Side-chain changes in a minibinder against a Cyclobacteriaceae nucleotidyltransferase

The starting design is an 82-residue minibinder that lays three helices against a predicted nucleotidyltransferase from Cyclobacteriaceae. All structures and binding outcomes here are computed, and none has been tested by experiment.

Target sequence: MKTGLSKEVWNEITEVFEKFTKINQVILFGSRAMGNFREGSDIDLAVKGDHIVLKDLLDIEVALEDLELIYKIDLVDFNKINNPELQAHIDRVGMVVYSKKMNKIDTTSLKTS

Starting design: DKDDYYYYYFKRVKALYRIYKYRKHTGSITIDDVVDIFDLAEKEIIRYKNDPDRRRRYRRRRPLYERDFYEYYNFLINLINQ

Predicted structure:
């Protein structure tokens, strides 16, 4: 499904997420996930991670604003959502757009026992 | 410069909008969370004041800022009128 954003825009956004080790996944939702976006539609993102607090979200927002994109990016903490309509929407239409990769180092030492 | 004052107002109004959105999504907000949100707004304002290229960078993105400011302002006015 098309999001209306170029690969280059997604690469810039993804590079920001890689700087924040607490982020495990980021999920696109809203109009760009549903395919009914307009040219100027917001980018709605849910952040999944380990022990994320508000300050982490604020720091991520600053880093994204420093990209100086022409889009507003809205972040929510996925694990702290306490709004049933929002949760149901993300469950129905959410698209994983970033996943942290951690599959090599921790399992190698356990294998030798 | 009037662009400078609009940037300051934009960041402070955005902080109020962040407080509302965070509480709406999570069901609660602490005093420390509110302090963190306003501290961010003040740090962004200080960084802007110290940027020698600030007015060019602001003006390049002014249509986005004006759309966002109008959205935040109307949201707050509607909230007050409930």
């Amino acid at each position: 499904m098309k999001t209306g954003l170029s690969k280059e825009v997604w690469n810039e956004i993804t590079e920001v997420f890689e700087k924040f080790t607490k982020i495990n996944q980021v999920i696109l939702f809203g109009s760009r996930a549903m395919g009914n976006f307009r040219e100027g539609s917001d980018i709605d993102l849910a952040v999944k991670g380990d022990h994320i607090v508000l300050k982490d979200l604020l720091d991520i927002e600053v880093a994204l604003e420093d990209l100086e994109l022409i889009y507003k990016i809205d972040l929510v903490d996925f694990n702290k959502i306490n709004n049933p309509e929002l949760q149901a929407h993300i469950d129905r239409v959410g698209m994983v757009v970033y996943s942290k990769k951690m599959n090599k180092i921790d399992t190698t030492s356990l294998k030798t026992s | 410069d009037k662009d400078d004052y609009y940037y300051y107002y934009f960041k402070r109004v955005k902080a109020l909008y962040r407080i509302y959105k965070y509480r709406k999504h999570t069901g609660s907000i602490t005093i420390d969370d509110v302090v963190d949100i306003f501290d961010l707004a003040e740090k962004e304002i200080i960084r802007y004041k110290n940027d020698p290229d600030r007015r060019r960078r602001y003006r390049r993105r002014r249509p986005l800022y004006e759309r966002d400011f109008y959205e935040y302002y109307n949201f707050l006015i509607n909230l007050i009128n409930q």

The binder's first two helices cover a hydrophobic patch formed by target Leu54, Leu58 and Val62, while binder His25 and Thr26 reach the target segment from Val76 to Leu86. The third helix follows the target loop from Glu68 to Lys72. Binder lysines and arginines pair with an acidic stretch comprising target Glu61, Glu65, Asp66 and Glu68. Each variant is built on and compared with the reference, the best design so far.

The first variant, E44V, is predicted to bind far worse. Binder Glu44 lies near the like charge of target Glu65, so removing it might seem useful, but the variant cannot be placed reliably on the target and the cause remains unclear.

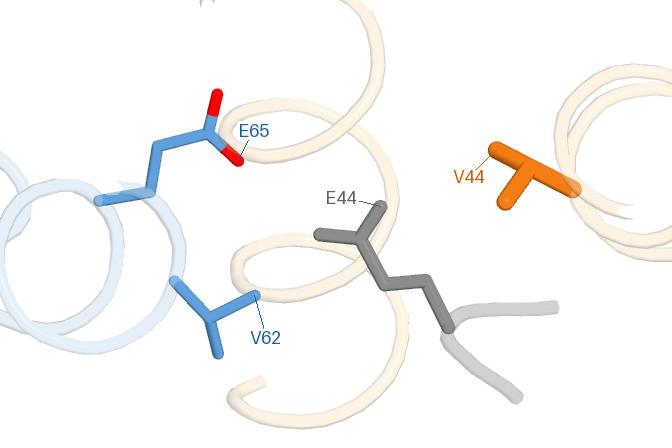
E44V overlaid on the earlier pose, with the old side chain gray, the new one orange and target Val62 and Glu65 blue. Dashes in these pictures mark polar contacts in a single prediction; the text counts only contacts that most of the models share.

With R57Y and E71Y, computed binding stays about level. Binder Tyr57 replaces a salt bridge to target Glu68 with packing and a hydrogen bond to its backbone. Binder Tyr71 rests against target Lys72, giving up a salt bridge there but ending a close approach to the like charge of target Asp42. Gains and losses may cancel.

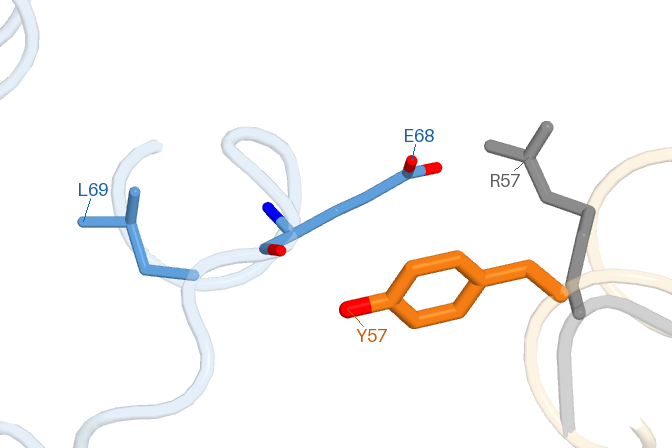
R57Y beside target Glu68 and Leu69.

R18T with R61N is predicted to bind better and becomes the reference. Binder Thr18 loses the arginine's salt bridge to target Glu61 and only grazes target Leu58. Binder Asn61 hydrogen-bonds to target Glu68, where arginine bonded to the backbone of target Leu69. Binder Tyr17, Lys21 and Arg54 gain polar contacts with target Lys72, Asp74 and Asp66, respectively. Shorter side chains may let their neighbours settle, though neither change can be credited alone.

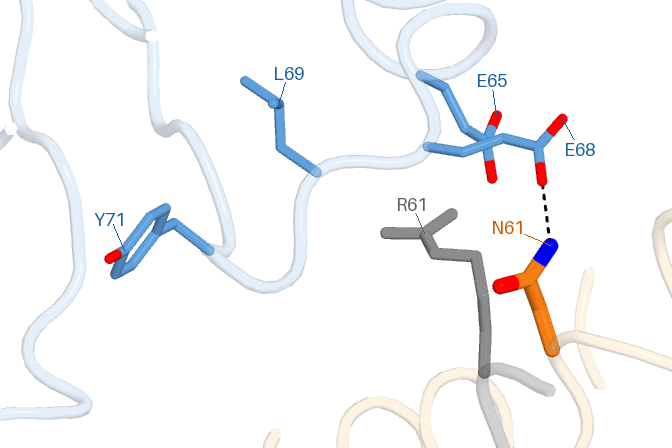
R61N among target Glu65, Glu68, Leu69 and Tyr71.

H25Y and Y58A together are expected to reduce affinity sharply. Binder Tyr25 retains contact with target Val76 and Asn82 but leaves target Leu86. Binder position 58 makes no lasting target contact as either residue, so alanine might instead weaken the binder's own packing. The pair leaves the responsibility unresolved.

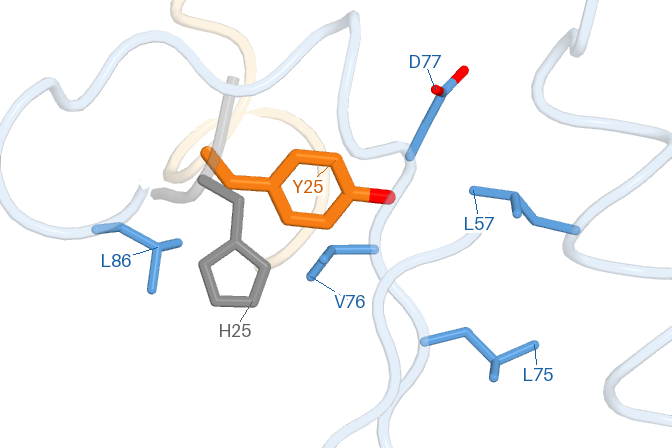
H25Y with target Leu57, Leu75, Val76, Asp77 and Leu86.

T26E alone sends computed binding far down. Like threonine, binder Glu26 lies against target Lys80, but it brings a carboxylate near target Asp77. A longer, charged side chain seems ill suited to this end of the first helix.

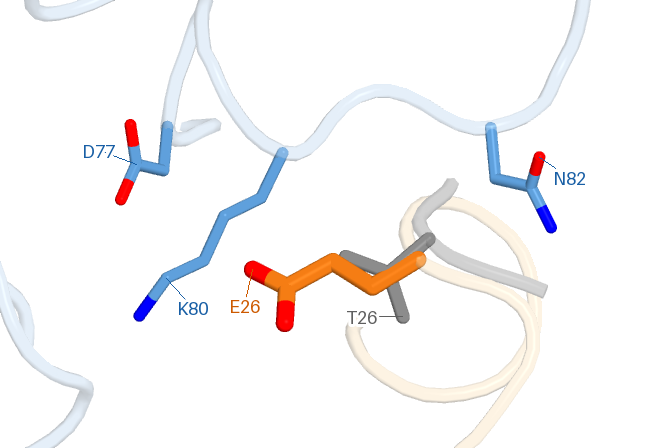
T26E near target Asp77, Lys80 and Asn82.

Combining T26E with D68I is predicted to be harmful. Binder Glu26 still meets target Lys80, and binder Ile68 sits more fully against target Lys72 than aspartate did, while binder Arg60 loses its salt bridge to target Glu68. The smaller decline suggests that isoleucine partly offsets the glutamate.

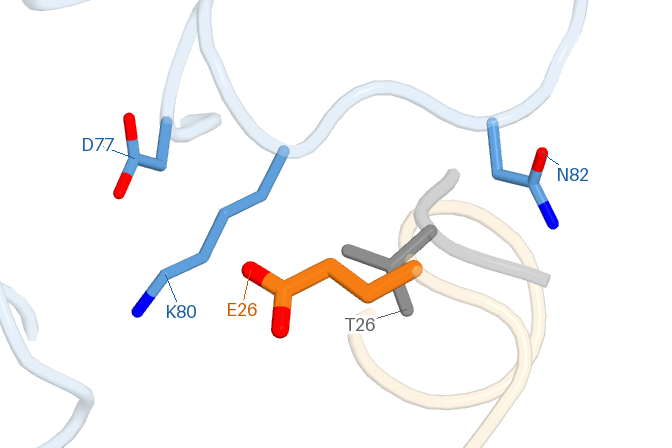
T26E in the paired variant, with target Asp77, Lys80 and Asn82.

The variant carrying N61I and L64E is predicted to bind much more weakly. Binder Ile61 cannot supply asparagine's hydrogen bond to target Glu68, and binder Glu64 hardly reaches target Ile70, which leucine covered. Salt bridges from binder Arg54 and Arg60 also vanish, suggesting a general loosening of the third helix.

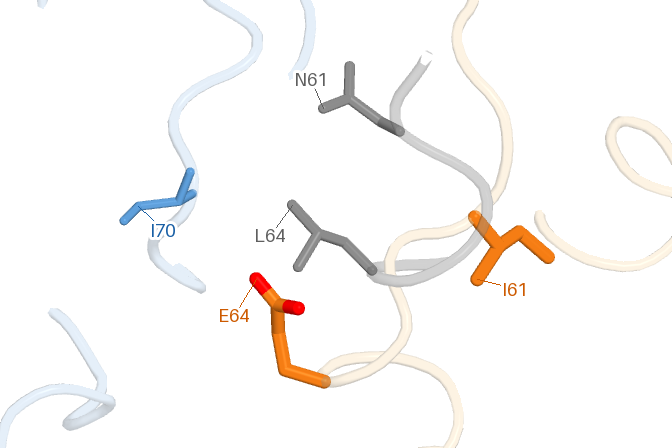
L64E and N61I with target Ile70, the old binder overlaid on the new pose.

Y17I with H25D is expected to reduce affinity greatly. Binder Ile17 lacks the hydroxyl that bonded to target Lys72. Binder Asp25 keeps histidine's contacts, but holding a charge against the nonpolar target Val76 and Leu86 is plausibly costly.

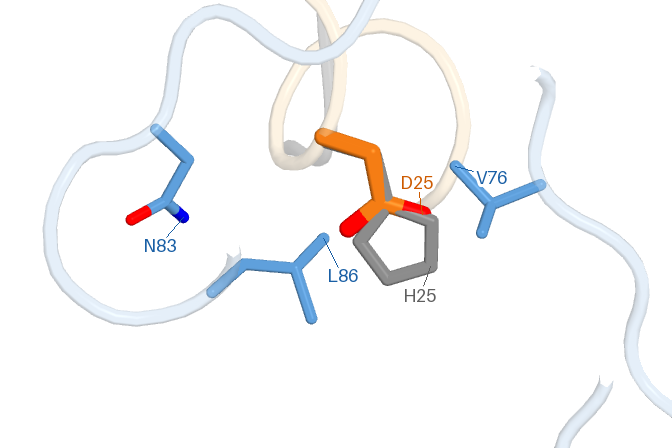
H25D beside target Val76, Asn83 and Leu86.

For K11Y with Y17N, computed binding falls steeply. In the reference, binder Lys11 pairs with target Glu65 and binder Tyr17 bonds to target Lys72. The variant yields no trustworthy pose, so its new contacts are unknown.

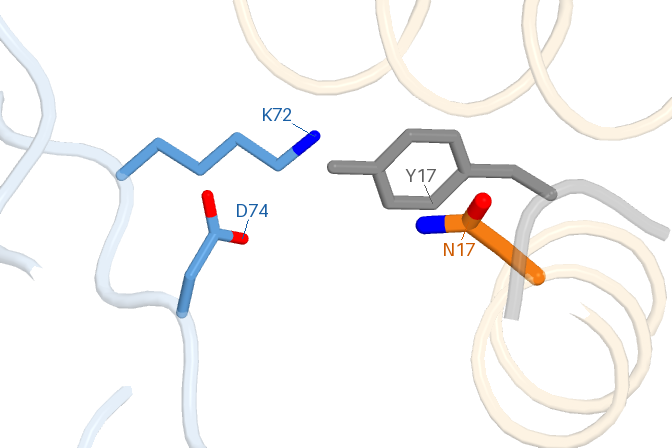
Y17N with target Lys72 and Asp74.

F10Y and L40H together are expected to enhance affinity, and both are carried forward. Binder Tyr10 hydrogen-bonds to target Glu65, where phenylalanine had no stable contact. Binder His40 gives up target Val62 but stays on target Leu58 and bonds to target Asp59. Both retain bulk while adding a donor, which may suit this acidic surface.

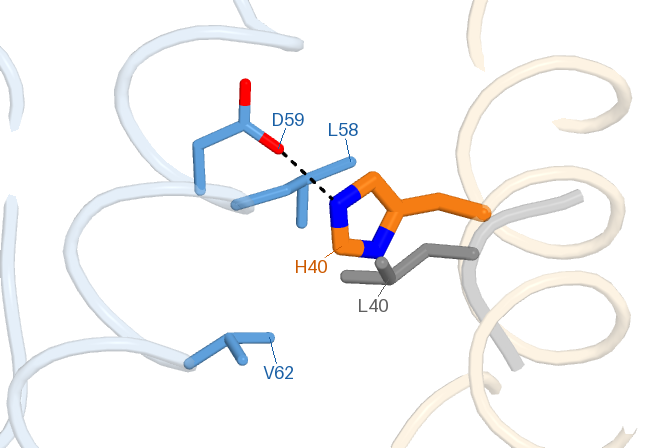
L40H against target Leu58, Asp59 and Val62.

Against this new reference, K11F with D33S is predicted to bind worse. Binder Phe11 forfeits the salt bridge to target Glu65, and the smaller binder Ser33 only brushes target Leu54. The hydrogen bonds from binder Tyr10 and His40 disappear too.

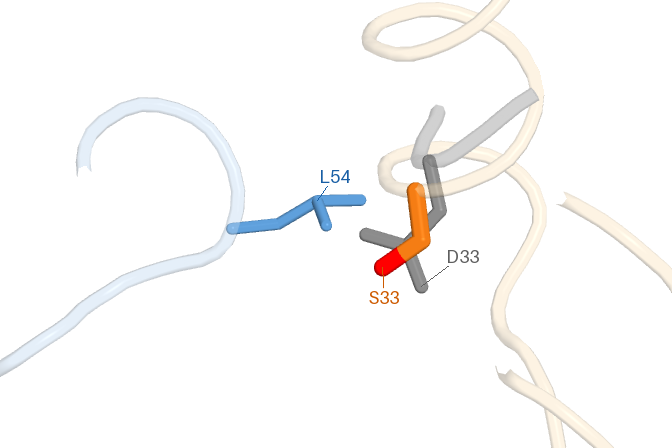
D33S next to target Leu54.

T26V with E44R is predicted to be very harmful. Binder Val26 still touches target Lys80, while binder Arg44 stays on target Val62 and adds salt bridges to target Glu65 and Asp66. Binder Tyr10 and His40, however, lose their bonds to target Glu65 and Asp59, so the new charge pairs may come at their neighbours' expense.

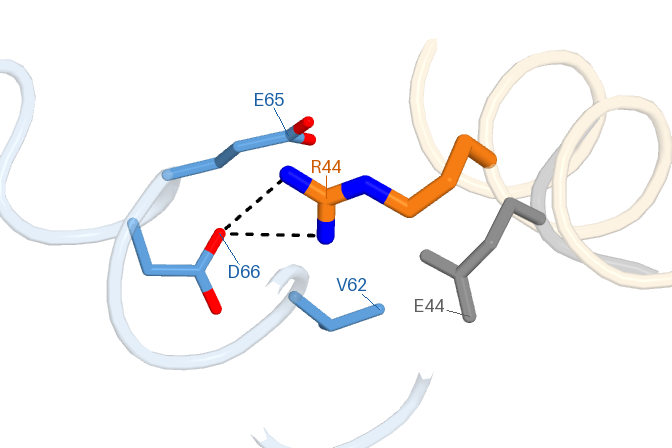
E44R with target Val62, Glu65 and Asp66.

T26E, now alone on the current reference, is predicted to bind far more weakly. Contact with target Lys80 persists, and binder Arg57 no longer rests on target Asp66. These contacts hardly explain so large a loss, but it agrees with the earlier glutamate variants.

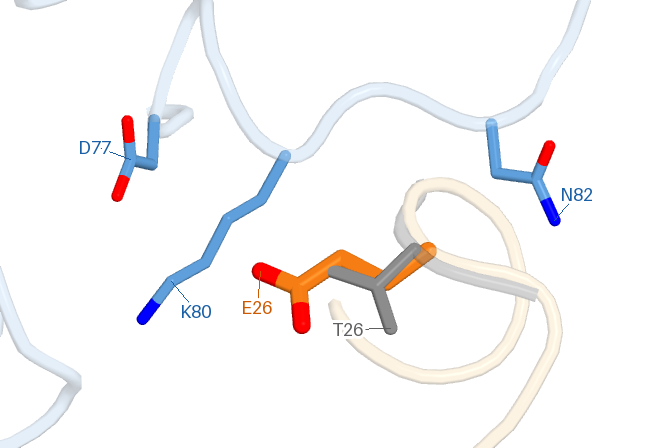
T26E on the current reference, near target Asp77, Lys80 and Asn82.

R47L plus R67E lowers computed binding greatly. Binder Arg47 only skims target Val62, whereas binder Arg67 donates a hydrogen bond to the backbone of target Ile70. Neither replacement holds a contact, and the pair makes the binder more negative opposite an acidic surface, a likely penalty.

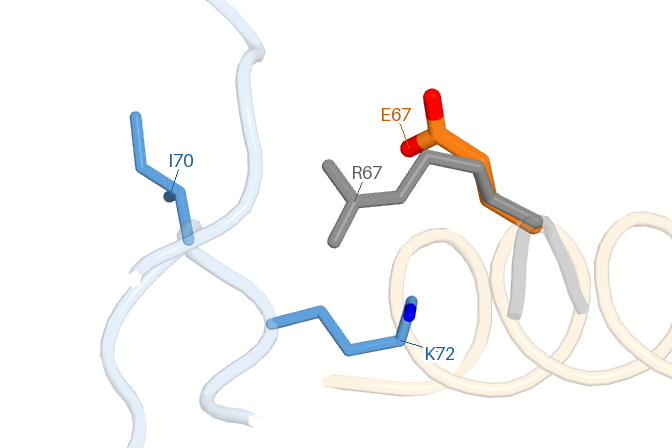
R67E near target Ile70 and Lys72.

E44L is expected to reduce affinity. Leucine lies against target Val62 just as glutamate does, while binder Tyr65 loses contact with target Glu65. The contacts offer little explanation, although no replacement tried for binder Glu44 has been favorable.

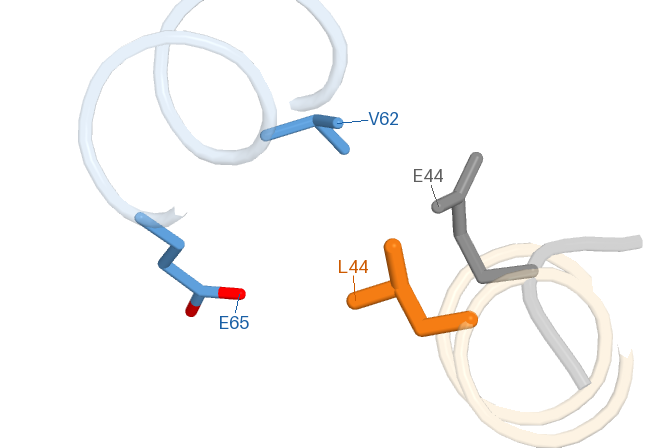
E44L beside target Val62 and Glu65.

With R67Y, computed binding goes down. Binder Tyr67 fails to keep the bond to the backbone of target Ile70. Binder Tyr17 regains target Lys72, but binder Lys21 loses target Asp74. Arginine's reach and donor groups probably matter here, consistent with the variant containing R67E.

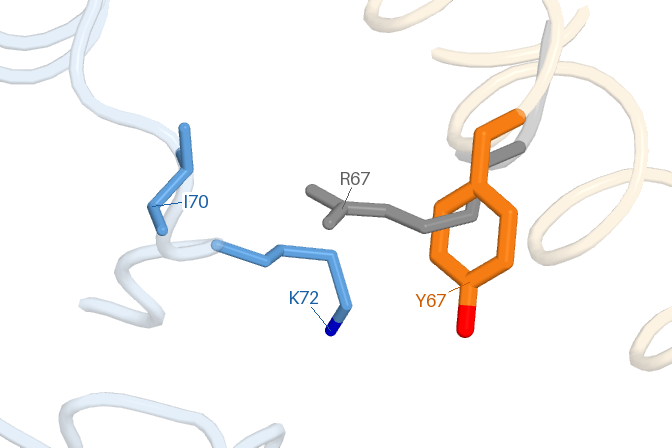
R67Y with target Ile70 and Lys72.

R60H with N61M is predicted to be harmless but no better, and the reference stands. Binder His60 trades a salt bridge with target Glu68 for packing and a bond to its backbone. Binder Met61 drops asparagine's hydrogen bond and lies across target Glu68 and Leu69. This loop apparently accepts some exchange of polar contacts for packing.

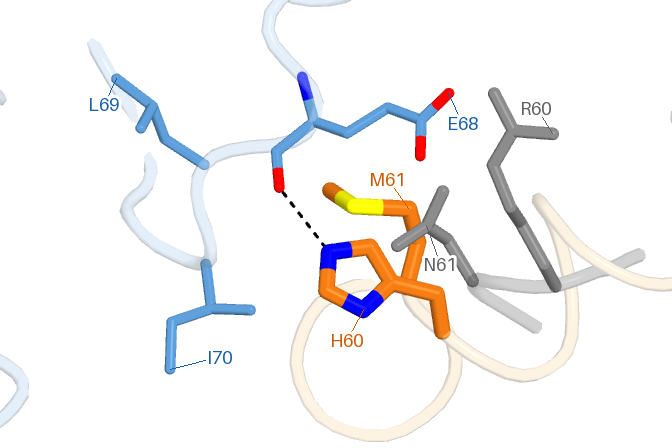
N61M and R60H along target Glu68, Leu69 and Ile70.

H25Y on its own is predicted to bind more tightly and is kept. Binder Tyr25 leaves target Leu86 but spreads over target Val76, Asp77, Lys80 and Ile81. It bonds to the backbone of target Asp77 and preserves the main-chain bond to target Asn82, while binder Lys21 gains a bond to the backbone of target Leu75. The earlier loss with H25Y may therefore reflect Y58A or the different background.

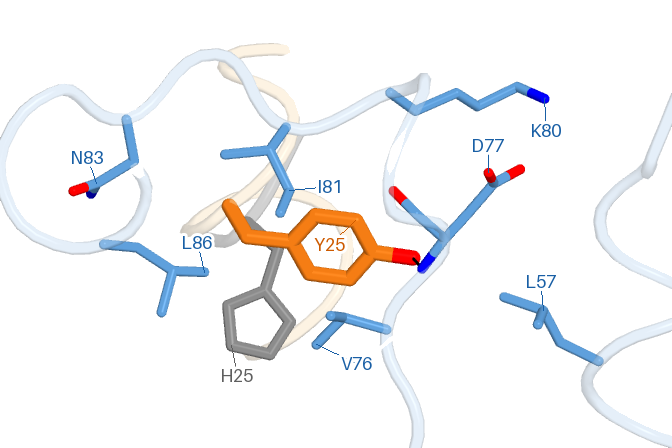
H25Y amid target residues including Val76, Asp77, Lys80 and Ile81.

This variant is the best overall, carrying F10Y, R18T, H25Y, L40H and R61N, and is predicted to bind far better than the start, with a confidently modelled interface.

Final design: DKDDYYYYYYKRVKALYTIYKYRKYTGSITIDDVVDIFDHAEKEIIRYKNDPDRRRRYRRNRPLYERDFYEYYNFLINLINQ

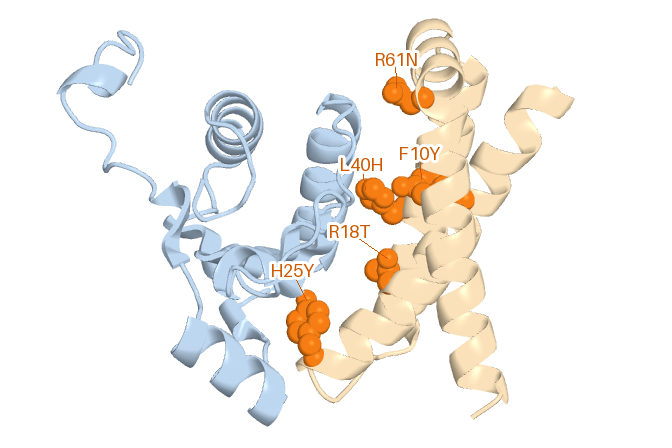
The final complex, with the target pale blue, the binder pale orange and the changed side chains as orange spheres.

The predictions favor a binder that meets this target's acidic residues with positive charges and hydrogen-bond donors. Binder Tyr10, Lys11 and Lys14 surround target Glu65, binder Lys21 bridges target Glu61 and Asp74, and binder Arg54, Arg57, Arg60 and Asn61 engage target Asp66 and Glu68, with some tolerance at binder positions 57, 60 and 61. Binder Tyr22 and Ile37 cover target Leu54, binder His40 covers target Leu58, and binder Leu64 covers target Ile70.

Single changes give the clearest preferences in the binder: tyrosine at 25, threonine over glutamate at 26, glutamate over aliphatic residues at 44, and arginine at 67. Paired changes argue, less directly, against acids at 25, 64 and 67 and against removing binder Lys11. Extra salt bridges alone do not assure better predicted binding, particularly when neighbouring hydrogen bonds are lost.